# Substitutions in an antibody Fv against TrbM

The target is the TrbM protein from Halomonadaceae.

Target sequence: MRFFILIAGLFAAPFAMGQDLPRYDPEAYCQADTDSNSLYNLCIDDEQHYYDALRQRWSDVPADIKRYCIDDNQAGTGRPSYSMLELCISDEVDAAENESSFSFD

Starting Fv, with heavy and light chains each numbered sequentially: VH: EVKLQESGPSLVKPSQTLSLTCSVTGDALKFFSWSWIRQFPGNRLEYMGFVHYNGRTRYNPSLKSRISITRDTSKNQYYLDLNSVTTEDTAVYYCANFMLSYWGQGTTVTVSS VL: DIELTQSPATLSVTPGNSVSISCRASQSLEQVDGTDWLFWYQQKSHESPRLLIKYANELMSGIPSRFSGSGSGTDFTLSINSVETEDLAVYFCQQSLTKLWTFGGGTKLEIK

Folding the sequences together gives this model.
Amino acid sequence: MRFFILIAGLFAAPFAMGQDLPRYDPEAYCQADTDSNSLYNLCIDDEQHYYDALRQRWSDVPADIKRYCIDDNQAGTGRPSYSMLELCISDEVDAAENESSFSFD
Amino acid sequence: EVKLQESGPSLVKPSQTLSLTCSVTGDALKFFSWSWIRQFPGNRLEYMGFVHYNGRTRYNPSLKSRISITRDTSKNQYYLDLNSVTTEDTAVYYCANFMLSYWGQGTTVTVSS
Amino acid sequence: DIELTQSPATLSVTPGNSVSISCRASQSLEQVDGTDWLFWYQQKSHESPRLLIKYANELMSGIPSRFSGSGSGTDFTLSINSVETEDLAVYFCQQSLTKLWTFGGGTKLEIK
């Protein structure tokens, strides 16, 4: 008689911390569709500012907002960028802080 | 290279909407945000807000009920609308890039009856 | 909101002398990496502002080396060594740390 031994899987409780700040490629992003060195440098400088702003606040962003904005950024028609991520994060955090209400009166 | 130029009326009556245009020249503008800044008599500078090429905006909270910054990406033009103006809105209005390293020449707007 | 207080409001100098302009922030402008998000601008009469210094101490390309920035946290200084007559302008500090970017009130540099 053959016995199947059920090995109980080890499930760690999921952490509610959300995703880490993604590693994008701002050089590839800024190189797309331009031959201008001055515009490339301007794009890189902007991306650096957005990345640094995201690094400053990332631990304070709610996990559901992180997930939403990362997914939104990846669903775009081009390369993901720190500018697009930060703009989404800021809008979603502001919306969460300024909750709207509906009423049937 | 990026060049910016403001245009619009120099005189607006109280209670009307101030409407200005920033014309931007340069390739690959889809990456960028464009800012509006104003300078009052007496030199005080006030950051008003920005719009990104994708249409997302950020506004100075003191202006949020009156301000709208929009874009027409087909024309590389960015627009400031400020509703319900008073004489306190008299200023030189500038457009600039996101990091405020490139500025337009500025346009003077006087609000007077 | 972060308030930036500049001093003095007006400064008179003889060409060849050196000056310092102070900017004090109501909160620290330091990011987690130690970088201070404080910027300095020059505005000459009838011109738009010109960015001189980014991140408190990084001189912009094309700005003369007699300009320098220093300080950290809440206290920042713009220094001009050996002032020249073309340095006649108003100087502003600006912060971009918070959602609302703010400017100092300006310091008018006059040439004697």

All structures and changes in binding described here are predictions, not measurements.

## Round 1: heavy G26R and D27N

Compared with the starting design, the binder carrying heavy G26R and D27N shows a predicted loss of affinity. Heavy Arg26 only grazes target Leu39, as the glycine did, and heavy Asn27 gives up the aspartate's faint contact with that leucine. Elsewhere, heavy Phe31 loses its packing against target Cys43, and light Lys99 comes near the like-charged target Arg57, so the cost may be indirect.

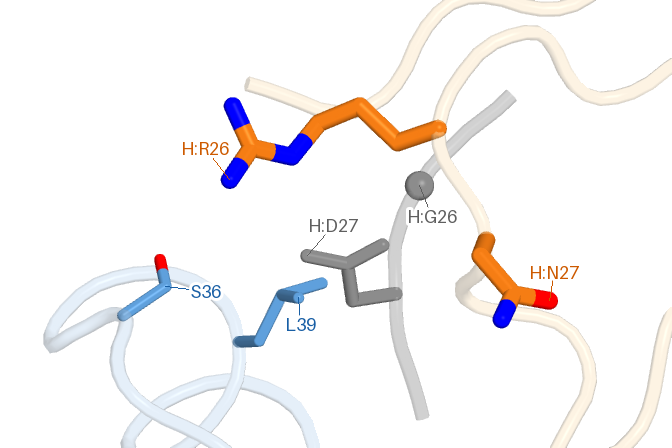
Heavy G26R and D27N near target Ser36 and Leu39, with old side chains in gray, new ones in orange and target residues in blue. These views use one predicted model apiece and draw its polar contacts as dashes; the text counts only contacts that most of the models share.

## Round 2: heavy F31Y and N97Y

With heavy F31Y and N97Y, the binder is predicted to grip the target far worse. Heavy Phe31 lies against target Tyr29, Cys30 and Cys43. Its replacement keeps Tyr29 but leaves both cysteines and hydrogen-bonds to target Arg79. Heavy Tyr97 reaches target Leu39, the pose shifts, and heavy Arg58 loses its salt bridge to target Glu86. Added bulk at either site may displace the binder.

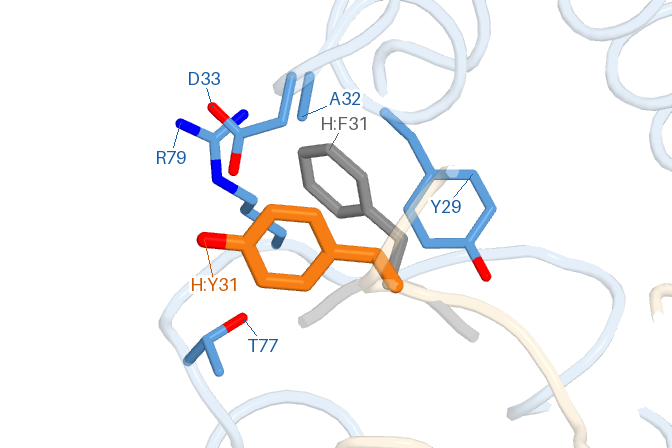
Heavy F31Y with target Tyr29, Ala32, Asp33, Thr77 and Arg79, the old binder overlaid on the new pose.

## Round 3: heavy D27Y, F31V and R58H

Modelling places heavy D27Y, F31V and R58H far below the starting design. The variant has no reliable bound pose, so its contacts are unknown. Valine may be too short to replace the heavy Phe31 ring, and histidine is unlikely to reproduce the bonds from heavy Arg58 to target Glu86 and Ser90.

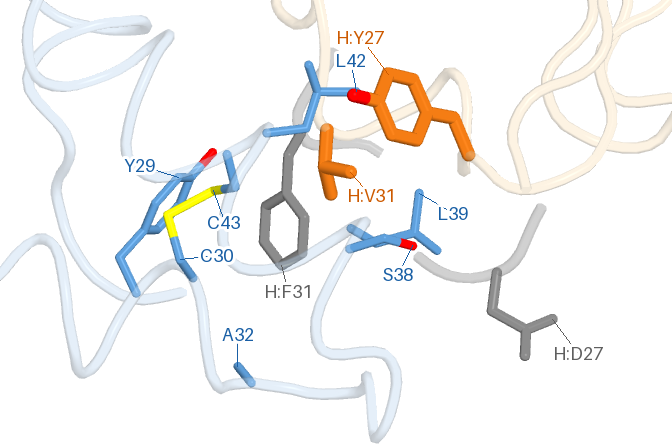
Heavy F31V and D27Y, overlaid on the earlier pose, near target Tyr29, Cys30, Leu39 and Cys43.

## Round 4: heavy F32Y, T57I and Y102E

The binder carrying heavy F32Y, T57I and Y102E shows a large predicted loss of affinity and cannot be placed with confidence. In the starting design, heavy Phe32 covers target Leu39, Leu42 and Cys43, and heavy Tyr102 also rests on Leu42. A new hydroxyl and a carboxylate plausibly suit this nonpolar patch poorly.

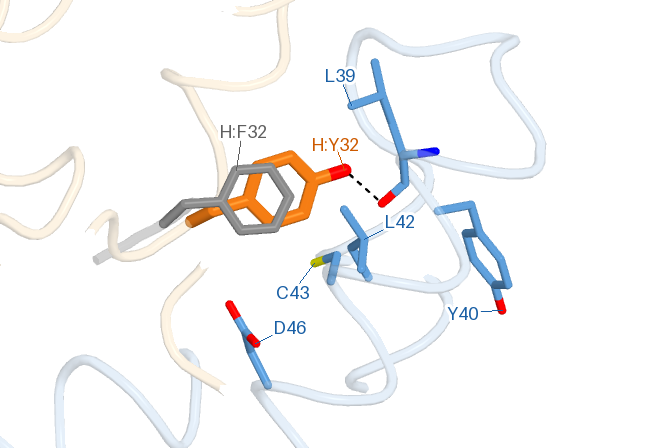
Heavy F32Y among target Leu39, Tyr40, Leu42, Cys43 and Asp46.

## Round 5: heavy S33A and light K99I

With heavy S33A and light K99I, the predicted grip is far weaker, and no dependable pose emerges. Heavy Ser33 only brushes target Tyr50, whereas light Lys99 forms a salt bridge with target Asp94. Losing that charge pair is the likelier cause, though neither substitution is tested alone.

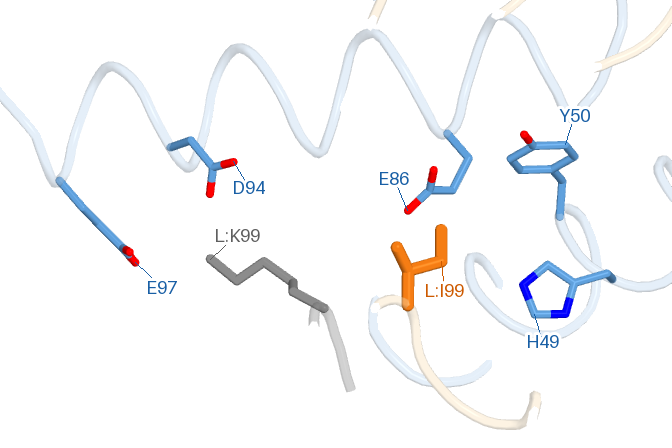
Light K99I with target His49, Tyr50, Glu86, Asp94 and Glu97.

## Round 6: heavy H52A and T57D, light Y55F

Heavy H52A and T57D with light Y55F rank below the starting design in predicted binding. Heavy Ala52 loses the histidine's packing against target Leu87, and heavy Asp57 finds no lasting partner. Light Phe55 settles against target His49, but the pose shifts and heavy Phe31 leaves target Tyr29 and Cys43. These losses appear to outweigh the new packing.

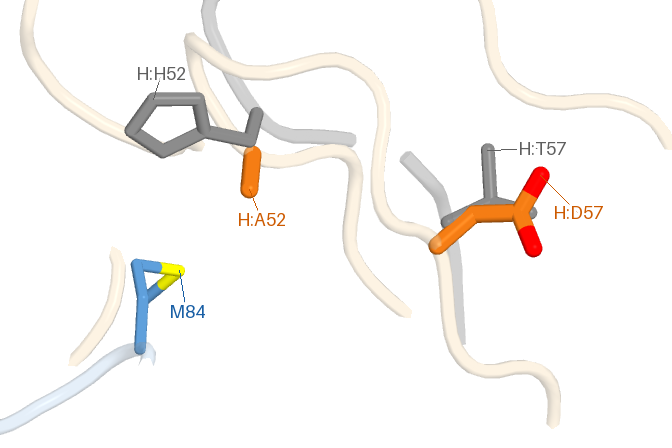
Heavy H52A and T57D with target Met84, the old binder overlaid on the new pose.

## Round 7: heavy F31H and light V32I

Relative to the starting design, the binder carrying heavy F31H and light V32I gains predicted affinity. Heavy His31 retains ring packing against target Tyr29 and Cys43 and adds hydrogen bonds to Tyr29 and to the backbone of target Tyr29 and Ala32. A compact polar ring seems to suit this mixed surface. Light Ile32 trades the valine's contacts with target Gln56 for packing against target Arg55 and may also contribute. Both substitutions are carried forward.

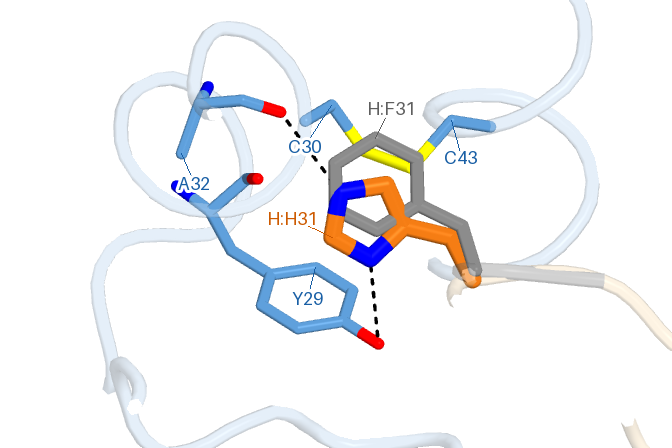
Heavy F31H beside target Tyr29, Cys30, Ala32 and Cys43.

## Round 8: heavy F32P, F50L and N97G

With heavy F32P, F50L and N97G, the binder is expected to grip far worse than the best design so far. Its placement is uncertain. The substitutions remove the heavy Phe32 ring from the patch around target Leu42 and the heavy Phe50 ring from target Leu87. Proline and glycine may also alter the shape of their loops.

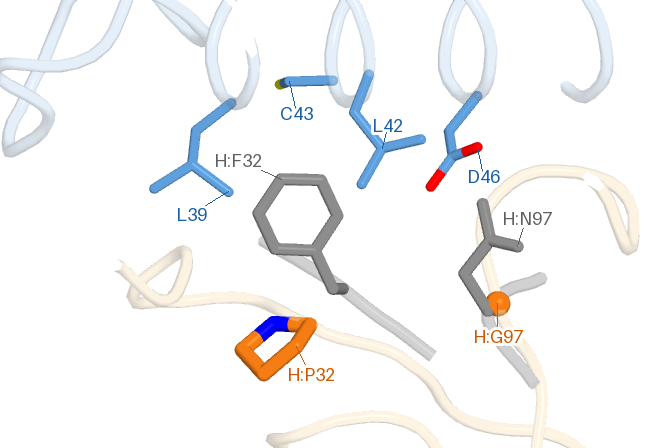
Heavy F32P and N97G, overlaid on the earlier pose, with target Leu39, Leu42, Cys43 and Asp46.

## Round 9: heavy R56G and F98W, light L97G

The calculation puts heavy R56G and F98W with light L97G far below the best design so far, without a trustworthy pose. Glycine cannot replace heavy Arg56, which lies along target Leu87 and Cys88 and pairs with target Asp91. Tryptophan may also be too large where heavy Phe98 fits against target Asp46, His49 and Tyr50.

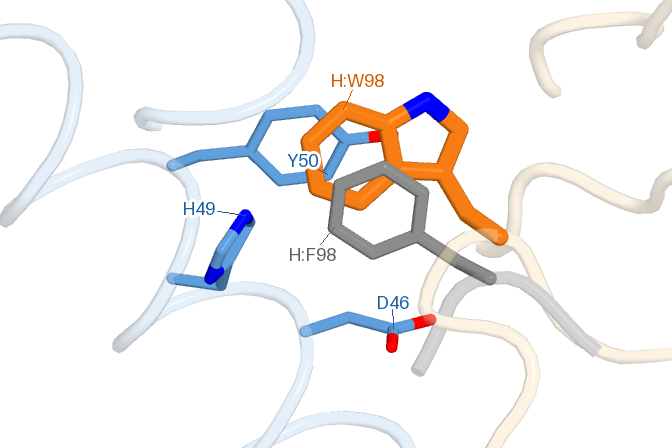
Heavy F98W beside target Asp46, His49 and Tyr50.

## Round 10: heavy R56M and F98K, light I32D

The binder carrying heavy R56M and F98K with light I32D shows a steep drop in predicted affinity. No convincing complex is modelled. Methionine keeps some of the reach of heavy Arg56 but lacks a charge for target Asp91, and lysine lacks the flat face of heavy Phe98. Any attraction between light Asp32 and target Arg55 apparently fails to compensate.

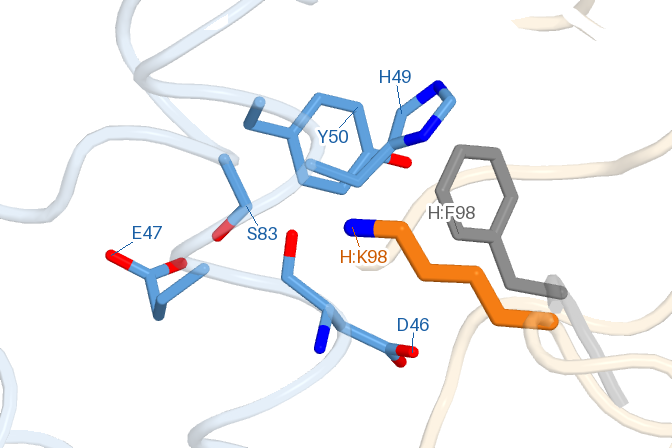
Heavy F98K, overlaid on the earlier pose, with target Asp46, Glu47, His49, Tyr50 and Ser83.

## Round 11: heavy R56T and F98L

With heavy R56T and F98L, the modelled grip is far worse, and the pose is again unresolved. Threonine cannot form the salt bridge to target Asp91, while leucine offers target His49 and Tyr50 a nonpolar side chain without a ring. At least one of the original residues seems important, but the pair does not reveal which.

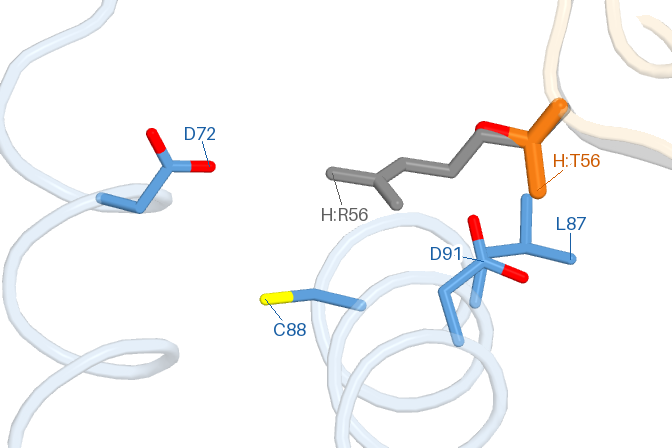
Heavy R56T, overlaid on the earlier pose, with target Asp72, Leu87, Cys88 and Asp91.

## Round 12: heavy A28N and light L97Y

Prediction places heavy A28N with light L97Y about level with the best design so far. Both old side chains have only marginal contact with the target. Heavy Asn28 now hydrogen-bonds to the backbone of target Asp33, and light Tyr97 to target Gln56. These bonds may merely replace bonds to water. Neither substitution is kept.

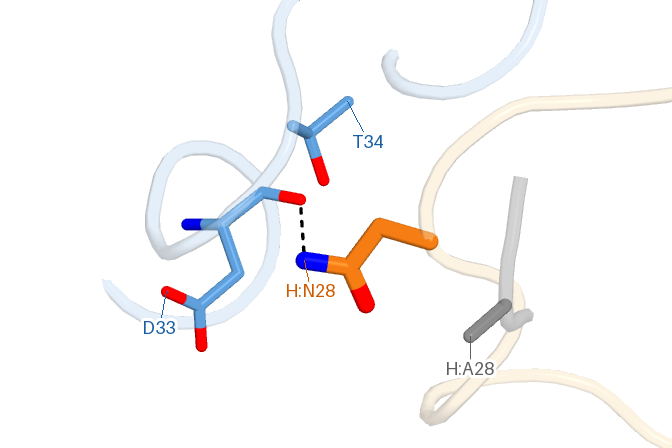
Heavy A28N beside target Asp33 and Thr34.

## Round 13: heavy F32N and Y102M

Against the best design so far, the binder carrying heavy F32N and Y102M loses predicted affinity. Heavy Met102 preserves the tyrosine's contact with target Leu42, but heavy Asn32 only skims target Leu39, Leu42 and Cys43. The small polar side chain probably leaves this patch poorly covered.

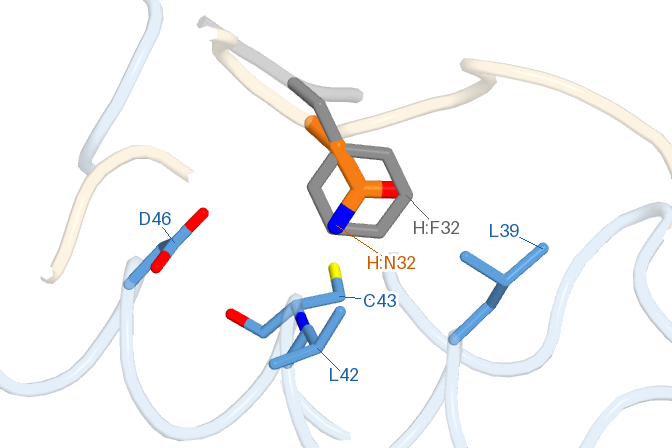
Heavy F32N near target Leu39, Leu42, Cys43 and Asp46.

## Round 14: heavy F50P and R56N

With heavy F50P and R56N, the binder is predicted to hold the target far less well and has no credible pose. Both original side chains press against target Leu87, and asparagine cannot supply the charge that pairs with target Asp91. Proline may distort the backbone too. Heavy Phe98 is unchanged here, suggesting that this region matters in its own right.

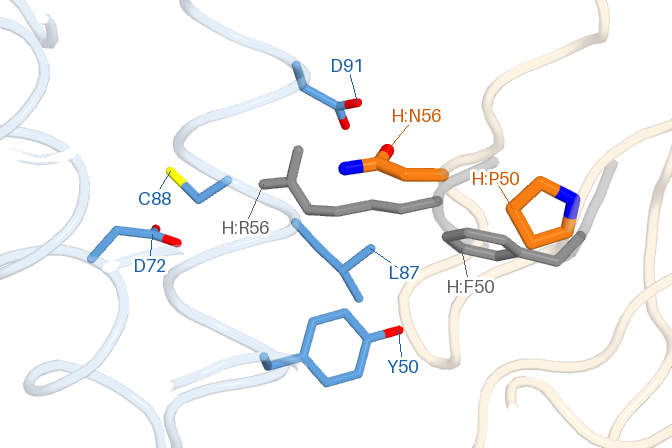
Heavy R56N and F50P, overlaid on the earlier pose, with target Tyr50, Asp72, Leu87, Cys88 and Asp91.

## Round 15: heavy L29F and F32L, light W37Y

Modelling places heavy L29F and F32L with light W37Y above the best design so far. Where heavy Leu29 meets only target Leu39, the phenylalanine also reaches target Asp33, Thr34 and Cys43. Heavy Leu32 keeps nonpolar contact with target Leu42 and Cys43, so exchanging ring and leucine may cover the patch better.

Light Tyr37 gives up the tryptophan's packing against target His49 and Ala53 but gains a hydrogen bond to target Asp52. The credit cannot be divided, and all three substitutions are carried forward.

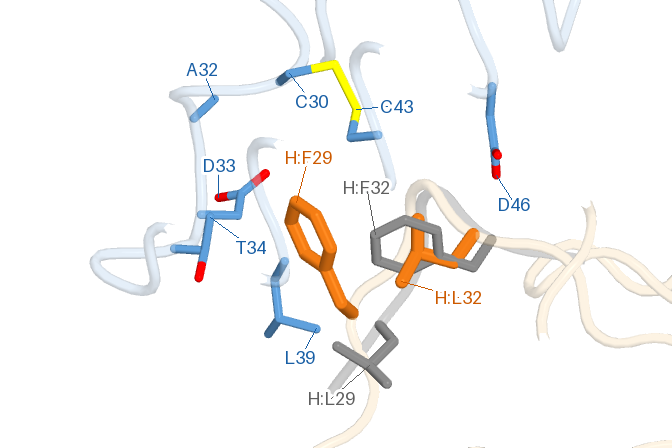
Heavy F32L and L29F with target Asp33, Thr34, Leu39 and Cys43.

## Round 16: heavy F98N, M99I and Y102T

The binder carrying heavy F98N, M99I and Y102T shows a large loss of computed affinity, with no reliable placement. The original residues line a target helix: heavy Phe98 against Asp46, His49 and Tyr50, heavy Met99 against Asp45 and His49, and heavy Tyr102 against Leu42. Shorter or branched replacements probably cannot span that surface.

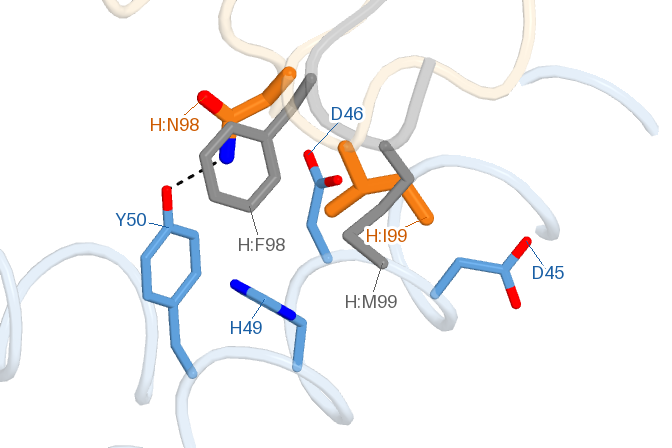
Heavy F98N and M99I beside target Asp45, Asp46, His49 and Tyr50.

## Round 17: heavy N54F and R58N

With heavy N54F and R58N, the expected grip is weaker. Heavy Phe54 rests on target Met84, as the asparagine did, and gains no new partner. Heavy Asn58 loses both the salt bridge to target Glu86 and the hydrogen bond to target Ser90, which is the likelier explanation.

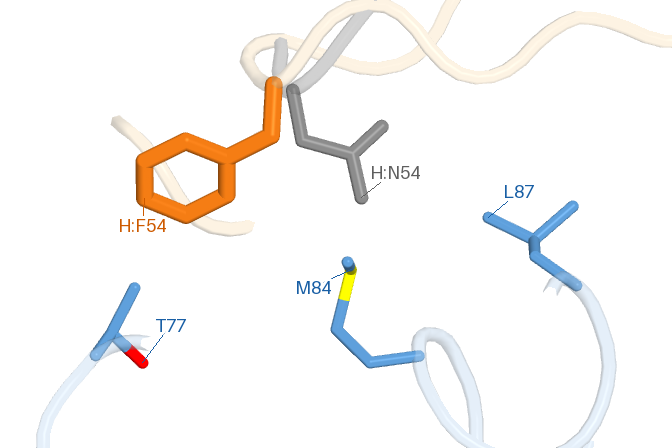
Heavy N54F near target Thr77, Met84 and Leu87.

## Round 18: light Q31T and D33G

Light Q31T and D33G rank above the best design so far in predicted binding. Light Asp33 sits close to target Asp52, and glycine removes that pairing of negative charges. Light Thr31 loses the glutamine's hydrogen bond to the target Asp52 backbone, while light Ile32 gains packing against target Gln56. Relief of repulsion plausibly outweighs the lost bond, though the two changes are not separated. Both are kept.

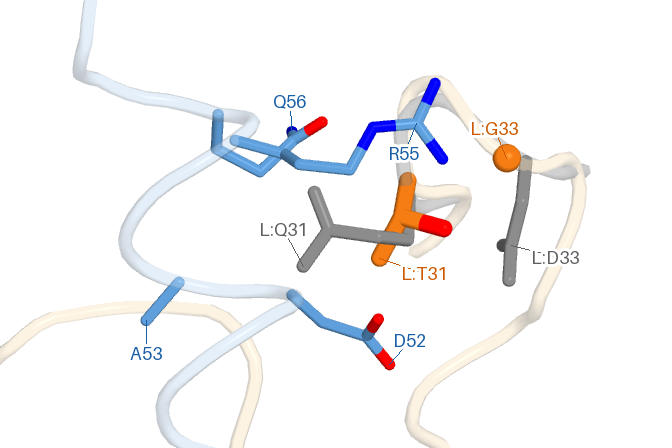
Light Q31T and D33G beside target Asp52, Ala53, Arg55 and Gln56.

## The final design

The best design overall comes from round 18 and carries heavy L29F, F31H and F32L with light Q31T, V32I, D33G and W37Y. It is predicted to bind far better than the start, through a confidently modelled interface.

Final sequence: VH: EVKLQESGPSLVKPSQTLSLTCSVTGDAFKHLSWSWIRQFPGNRLEYMGFVHYNGRTRYNPSLKSRISITRDTSKNQYYLDLNSVTTEDTAVYYCANFMLSYWGQGTTVTVSS VL: DIELTQSPATLSVTPGNSVSISCRASQSLETIGGTDYLFWYQQKSHESPRLLIKYANELMSGIPSRFSGSGSGTDFTLSINSVETEDLAVYFCQQSLTKLWTFGGGTKLEIK

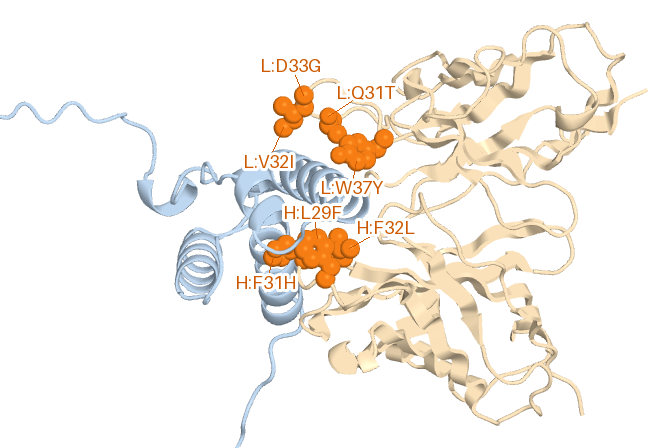
The final complex, with the target in pale blue, the binder in pale orange and side chains that differ from the start as orange spheres.

## What this target wants from a binder

Every round changes several residues, so preferences at single positions are inferences. Over target Leu39, Leu42 and Cys43, the predictions favor nonpolar cover, with phenylalanine at heavy 29 and leucine at heavy 32. Beside target Tyr29 they favor histidine at heavy 31, which both packs and hydrogen-bonds. They also favor keeping heavy Phe98 against target His49 and Tyr50, and heavy Phe50 and His52 against target Leu87.

Along the target's acidic helix, the favored side chains are long and positive: heavy Arg58 for Glu86, heavy Arg56 for Asp91 and light Lys99 for Asp94. Near target Asp52, the preference is for a hydrogen-bonding tyrosine at light 37 and no negative charge at light 33.

The predictions argue against removing those salt bridges, replacing heavy Phe98, putting polar residues at heavy 32 or introducing proline at contact positions.